# An antibody interface with a rhodanese domain-containing protein

The target was a rhodanese domain-containing protein from Wolinella succinogenes: MRGWKSLFGVVVMTLGLQAQTLELGSYLERFDYKEREEMKIKLAEALALYEAGEAEILDIRFQEEWEVWRLGFGKHIPLPELPGRLGELDKKRLIITICPHYDRALMARLYLVTQGFKARYLSDGMLGMVGYLRGANAKEFLEEIKR

The starting binder was an antibody Fv, made of heavy-chain and light-chain variable domains: VH: EVKLEESGGGLVQPGGSMKLSCAASGFIFSISTMDWVRQSPEKGLEWVAEIWNKAISYAIHYAESVKGRFTVSRDDSKSSVYLQMNSLRAEDTGIYYCSGSVTKYWGQGTLVTVSA VL: QVVLTQSPGIMSASPGEKVTITCSASSSVNNIYWFQQKPGTSPKLWIYSTSNLASGVPARFRGSGSGTSYSLTISRMEAEDAATYYCQQAVGYPYTFGGGTKLEIK

A model of the two together, with the target as the first chain:
Amino acid sequence: MRGWKSLFGVVVMTLGLQAQTLELGSYLERFDYKEREEMKIKLAEALALYEAGEAEILDIRFQEEWEVWRLGFGKHIPLPELPGRLGELDKKRLIITICPHYDRALMARLYLVTQGFKARYLSDGMLGMVGYLRGANAKEFLEEIKR
Amino acid sequence: EVKLEESGGGLVQPGGSMKLSCAASGFIFSISTMDWVRQSPEKGLEWVAEIWNKAISYAIHYAESVKGRFTVSRDDSKSSVYLQMNSLRAEDTGIYYCSGSVTKYWGQGTLVTVSA
Amino acid sequence: QVVLTQSPGIMSASPGEKVTITCSASSSVNNIYWFQQKPGTSPKLWIYSTSNLASGVPARFRGSGSGTSYSLTISRMEAEDAATYYCQQAVGYPYTFGGGTKLEIK
């Protein structure tokens, strides 16, 4: 495998500042069975990590959806605004992206990984989360996160 | 109550090896991210290593100054994190702290002195 | 590597005085953590993600800033606030700390 890419060996991009981001193509070339399993997270683990302060939960729905109803916890950054609002996220924490099912949350997770964050999308979706957080489950969860 | 207790520090000659341990209790260790941070009068606080939890496949990162010489590991069944230090140098002298749950919890530290 | 410069290195404040400690980064960072350390003890997480107070931290403390400029402010100094304060960035590896600001009570 010699010389093939060196034909463009001009650019040193070297904006070393960008060494902390990953091009999408490079991410795809490294995609494997481990990554396939790790890209998603299920509800029980997501809530346990959030309660422990190990994760942030990020709702990436549009503003209008959030105004109609929302979780009483976590952060909200509409998906189109995410690239300009990365500074609101903490790189020491796992970012768990959510939307009603998971399609937009998967897109947000992918983007965040290319930007140097550790991120997983909630495969149960917000619909699964709100289905669980009712009655005593909601009360107990709220008490735990206030500790 | 939360407790982190470092052990294994002491006096060692340059080029030597030493293994630090940190035993944890009072929180769910298996889902916590753990760090090693050291402190000396000359360099102040210096981050050494980080080991994530199972959700991120125990991802590990090192400070450049220790990469290749130090190895962090954890044993969730014993609620413990370890730091194997090889090829020690005088500049590695300091108090080594174990820190957990995204730096929420800290141990009391263990002194490592690397001197001829 | 991102270098954090804290200012001042040492300062004194009278009870009730407003205190501001600064942390300047050599390149843009997205968040700063602050730690308090008293002599003979380990550091304590004081402020995380720039502006969130850690559990048990008095409401008189505030964290703020963005880009390359961050600060920790005490609205009214109390004797128990005397300590050394360290900032830390975690925008990328390696994580780095500032050199510390020693705050003394007059």

The site lay mainly on the target stretches from Ala48 to Glu54 and from Gly87 to Leu94, with Glu38, Lys118 and Arg120 alongside. The heavy chain engaged target Glu54 and Lys118, the light chain faced target Gly87 and Asp90, and the chains met over target Lys92 and Arg93. Numbering here is sequential along each chain, not an antibody scheme.

All structures and outcomes were computed by a predictive model, and none was confirmed by experiment. Each step mutated the best design so far, called the reference, and was compared with it.

## Around target Lys92 and Arg93

Step 1 combined heavy-chain Asn53Asp with light-chain Tyr33Trp and Tyr48Pro, and it ranked worse than the starting design, which remained the reference. Light-chain Tyr33 had hydrogen-bonded to target Asp90 and Arg93. Tryptophan still lay against them but lacked the hydroxyl and formed neither bond, while proline gave up most of the packing of light-chain Tyr48 on target Arg93. Heavy-chain Asp53 found no lasting partner, and hydrogen bonds elsewhere were rearranged. A looser hold on target Asp90 and Arg93 was a plausible cause.

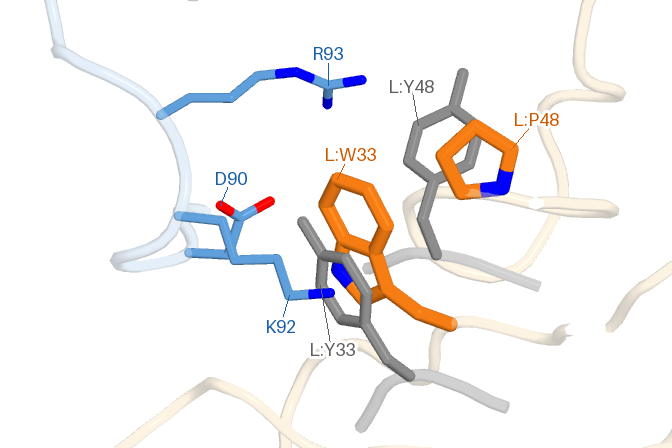
Light-chain Tyr33Trp and Tyr48Pro, with old side chains in gray, new ones in orange, and target Asp90, Lys92 and Arg93 in blue. Here and below, any dashes link polar atoms that lie close in one sampled model; a bond that most other predictions lack is treated as absent in the text.

Step 2 made heavy-chain Thr103Tyr alone, and predicted binding improved. The threonine, in CDR-H3, had hardly reached target Lys92, whereas tyrosine packed against it. Lysine carries its charge on a long hydrocarbon stem, which an aromatic ring can cover well. That gain apparently outweighed the loss of contact between heavy-chain Trp52 and target Leu94, and this design became the reference.

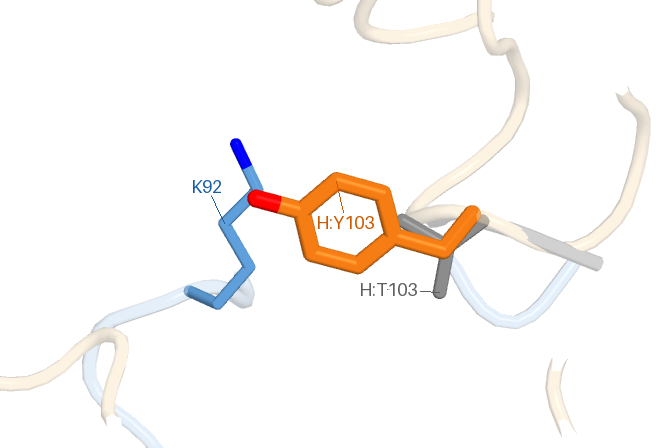
Heavy-chain Thr103Tyr beside target Lys92.

Step 3 introduced heavy-chain Val102His with light-chain Ser27Arg and Tyr48Arg. By the model, this design was far less likely to bind, and it was dropped. In the reference, heavy-chain Val102 had nestled among target Glu54, Lys92 and Arg93, with light-chain Tyr48 also against that arginine. The mutant could not be placed reliably on the target, so its contacts were unknown. Crowding by histidine or repulsion between arginines remained conjecture.

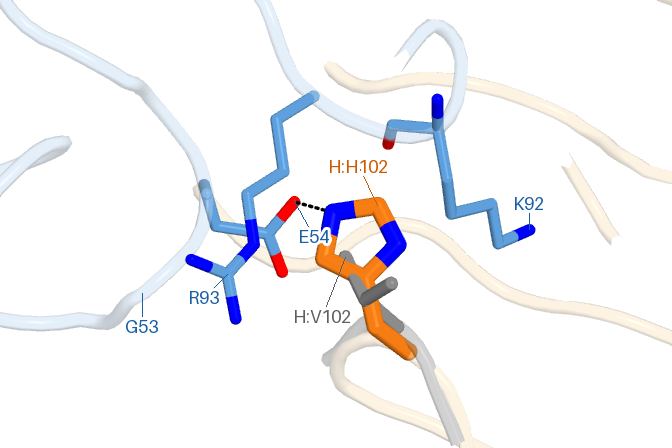
Heavy-chain Val102His with target Gly53, Glu54, Lys92 and Arg93.

## The CDR-L1 edge

In step 4, heavy-chain Asn53Ser and Ala55Asn accompanied light-chain Asn31Arg, and the modelled interface deteriorated. The arginine hydrogen-bonded to the backbone of target Gly87 and Leu89, a loop the reference asparagine only brushed. Heavy-chain Asn55 added packing on target Leu49, while heavy-chain Ser53 made no stable contact. However, light-chain Tyr33 and Ala90 stopped packing on target Lys92. New contacts at the edge may have come at the expense of the centre, and the mutations were not kept.

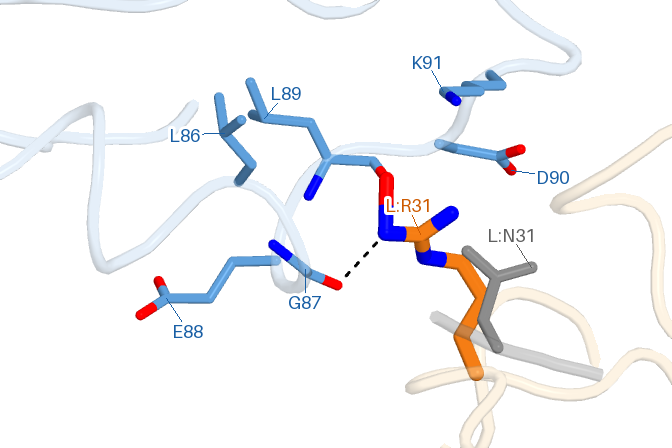
Light-chain Asn31Arg along target residues Leu86 to Lys91.

Step 5 tested light-chain Ser27Arg by itself, and predicted binding was essentially unchanged, so the reference stood. Serine had grazed target Gly16 and Leu17, and arginine held no consistent contact. This suggested that the large loss in step 3 owed more to its other mutations.

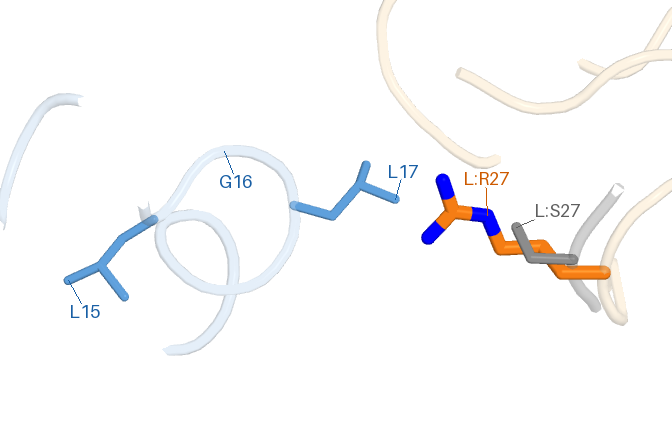
Light-chain Ser27Arg with target Leu15, Gly16 and Leu17.

Step 6 joined heavy-chain Tyr103Phe to light-chain Asn30Leu and Tyr93Gly, giving a design predicted to bind much more weakly. Phenylalanine still covered target Lys92, leucine reached target Lys91 as well as Gly87, and glycine lost only a faint contact with target Lys118. Elsewhere, despite some gains, light-chain Tyr33 and Ala90 again came off target Lys92, and heavy-chain Lys104 lost its hydrogen bond to the backbone of target Ala52. The damage may therefore have been indirect, and the design was set aside.

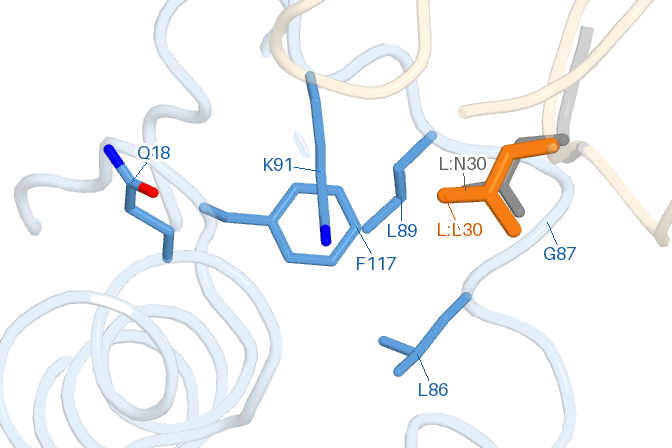
Light-chain Asn30Leu with target residues including Gly87, Leu89 and Lys91.

Step 7 brought together heavy-chain Ser32Ala and Ser101Gly and light-chain Asn30Gly, and the design ranked better. Both heavy-chain positions stayed in marginal contact with target Glu54. Light-chain Gly30 surrendered most of the packing on target Gly87, while its neighbour Asn31 regained a hydrogen bond to the backbone of target Leu89. Smaller residues may have let the loops settle, although the contacts explained little and no single mutation could be credited. All three entered the reference.

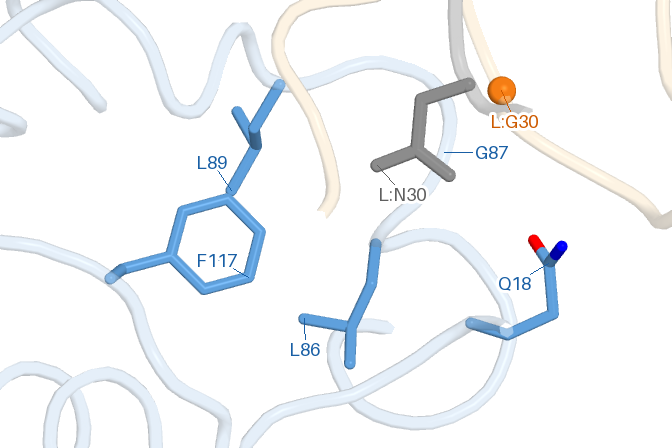
Light-chain Asn30Gly with target residues including Leu86, Gly87 and Leu89.

## Where CDR-H3 meets the light chain

Step 8 made heavy-chain Ser57Gly and Tyr103Ser with light-chain Ala90Leu, and predicted binding was greatly reduced. Glycine removed the hydrogen bond to target Glu38, and the short serine could not replace tyrosine on target Lys92. Leucine still touched that lysine, but light-chain Tyr33 no longer packed there. The result agreed with step 2 on the value of covering the lysine, without isolating it. The reference was retained.

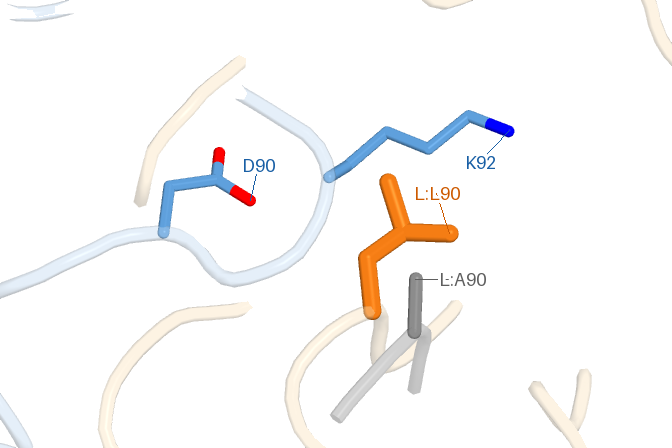
Light-chain Ala90Leu beside target Asp90 and Lys92.

Step 9 made only heavy-chain Val102Leu, which ranked worse and was not carried forward. Leucine contacted target Glu54, Lys92 and Arg93 just as valine had, yet light-chain Tyr33 lost its hydrogen bond to target Arg93. The longer, differently branched side chain probably disturbed a close fit. Even a conservative mutation can keep its own contacts while costing a neighbour's.

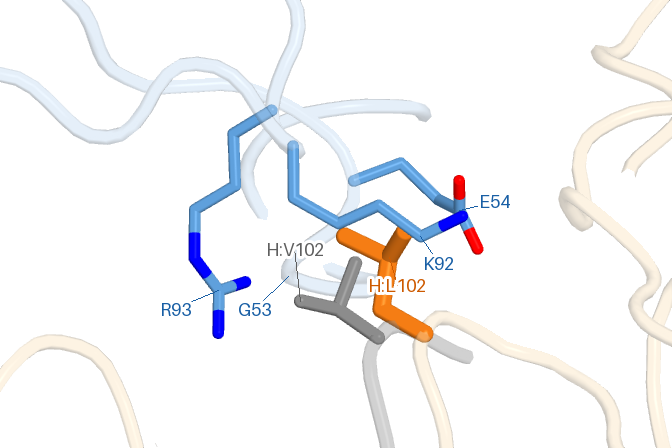
Heavy-chain Val102Leu among target Gly53, Glu54, Lys92 and Arg93.

With light-chain Gly30Ser, Asn31Thr and Tyr33Trp in step 10, the modelled interface deteriorated sharply, and the reference stayed. Serine restored packing on target Gly87, but threonine lost the bond to the backbone of target Leu89. Tryptophan merely skimmed target Asp90 and Arg93, where tyrosine had been hydrogen-bonded, and heavy-chain Val102 came away from that arginine too. As in step 1, the bigger ring seemed a poor substitute.

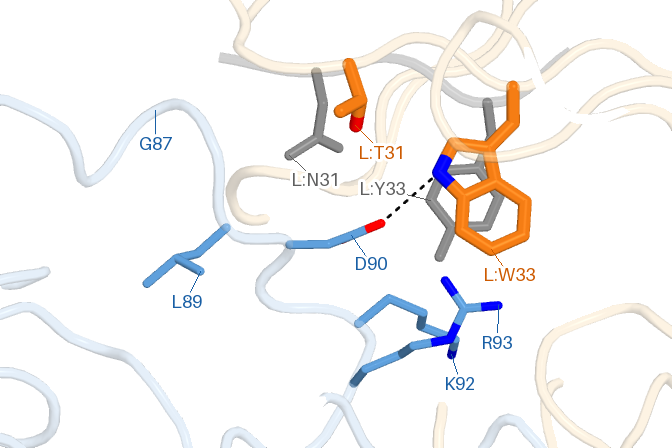
Light-chain Tyr33Trp and Asn31Thr with target Gly87, Leu89, Asp90, Lys92 and Arg93.

Step 11 introduced light-chain Gly30Arg, Tyr48Glu and Ala90Asp; the design ranked far worse and was discarded. The arginine rested on target Gly87, and the glutamate replaced packing on target Arg93 with a salt bridge. However, the new light-chain aspartate sat close to the target's own Asp90, where alanine had packed on target Lys92. Light-chain Asn31 and Ser49 lost hydrogen bonds, and light-chain Tyr33 left the lysine. Repulsion and these losses probably outweighed the salt bridge.

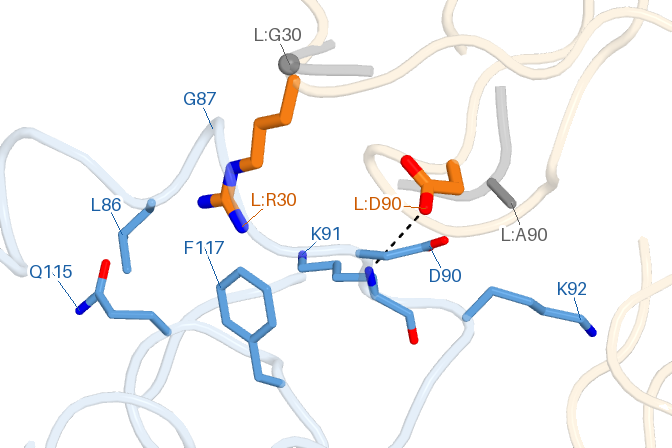
Light-chain Ala90Asp and Gly30Arg with target residues including Gly87, Asp90 and Lys92.

Step 12 combined heavy-chain Val102Pro and Lys104Arg with light-chain Tyr33Glu. The model judged binding far less likely, leaving the reference in place. Arginine preserved the bond to the backbone of target Ala52, but proline lost valine's contact with target Arg93. Glutamate exchanged tyrosine's hydrogen bonds and packing for a negative charge near target Asp90. New hydrogen bonds elsewhere, including heavy-chain His61 to target Lys118, came with further losses and apparently could not compensate.

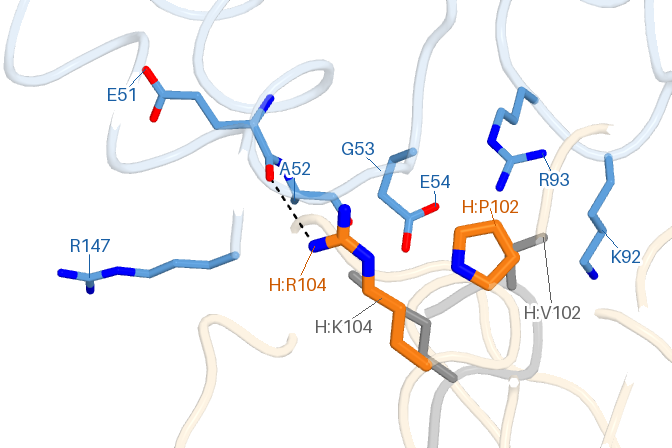
Heavy-chain Val102Pro and Lys104Arg with target residues including Ala52, Glu54, Lys92 and Arg93.

## Along the target loop at Asp90

Step 13 made light-chain Asn31Val, Ala90Val and Val91Asn, and the design was predicted to bind more tightly. Light-chain Val31 traded a hydrogen bond to the backbone of target Leu89 for packing on target Asp90. Light-chain Val90 kept the contact with target Lys92, and the backbone of light-chain Asn91 bonded to target Lys91, previously only grazed. Unlike in step 8, light-chain Tyr33 stayed on target Lys92. The valines may have filled space without crowding, though their separate effects were untested. This became the reference.

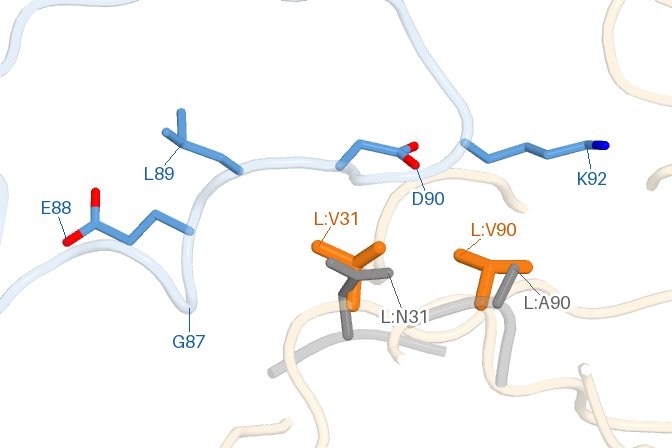
Light-chain Asn31Val and Ala90Val with target Gly87, Glu88, Leu89, Asp90 and Lys92.

Step 14 made heavy-chain Ala32Ser and Tyr103Glu with light-chain Val31Asn, and predicted binding was reduced, so none was kept. Heavy-chain position 32 remained at the fringe of target Glu54. Glutamate lay against target Lys92 without forming a salt bridge, and asparagine swapped packing on target Asp90 for bonds to the backbone of target Gly87 and Leu89. Those bonds may have been worth less than the nonpolar surface removed, since polar groups must shed water to make them.

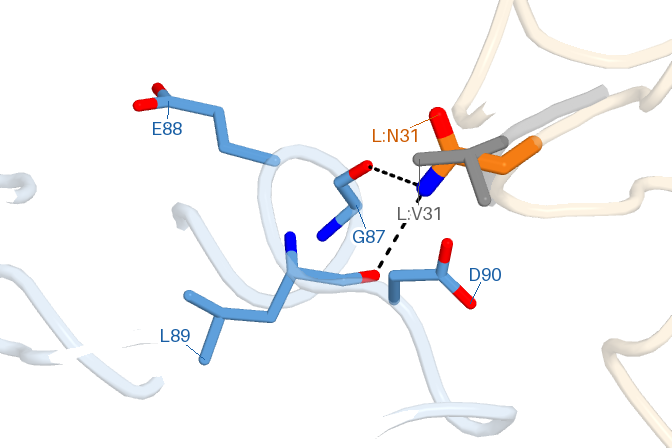
Light-chain Val31Asn beside target Gly87, Glu88, Leu89 and Asp90.

## The whole interface

The best design overall came from step 13: VH: EVKLEESGGGLVQPGGSMKLSCAASGFIFSIATMDWVRQSPEKGLEWVAEIWNKAISYAIHYAESVKGRFTVSRDDSKSSVYLQMNSLRAEDTGIYYCSGGVYKYWGQGTLVTVSA VL: QVVLTQSPGIMSASPGEKVTITCSASSSVGVIYWFQQKPGTSPKLWIYSTSNLASGVPARFRGSGSGTSYSLTISRMEAEDAATYYCQQVNGYPYTFGGGTKLEIK

It carried heavy-chain Ser32Ala, Ser101Gly and Thr103Tyr, and light-chain Asn30Gly, Asn31Val, Ala90Val and Val91Asn. It ranked far better than the start, and its interface was predicted with confidence.

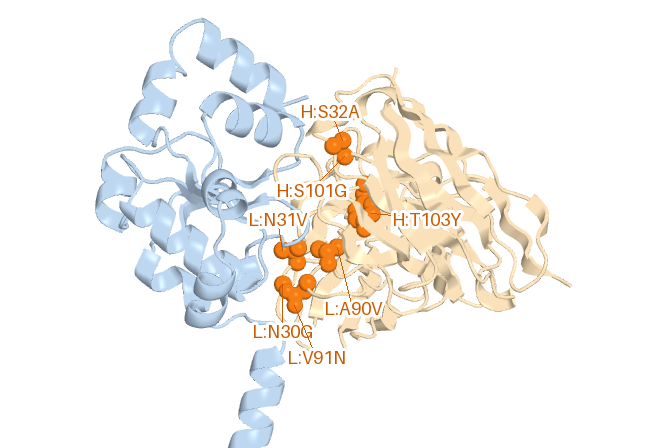
The whole final complex, with the target in pale blue, the binder in pale orange and side chains that differ from the start as orange spheres.

The predictions favored a binder that enclosed target Lys92. Heavy-chain Trp52, Val102 and Tyr103 and light-chain Tyr33, Val90 and Tyr95 packed around it, while heavy-chain Asp35 and Glu50 met its charge with salt bridges. The clearest evidence, from single mutations in the heavy chain, supported tyrosine over threonine at 103 and valine over leucine at 102.

Mutations made in groups pointed, less firmly, to light-chain tyrosines at 33, bonding to target Asp90 and Arg93, and at 48, covering that arginine. They also favored glycine at light-chain 30 and compact nonpolar residues at light-chain 31 and 90. Hydrogen bonds from heavy-chain Thr33, Ala55, Ser57 and Lys104 to target Glu54, Arg120, Glu38 and Ala52, respectively, supported this core. The predictions argued against acids close to target Asp90, extra bulk at heavy-chain 102 or light-chain 33, and peripheral contacts gained at the cost of packing on target Lys92.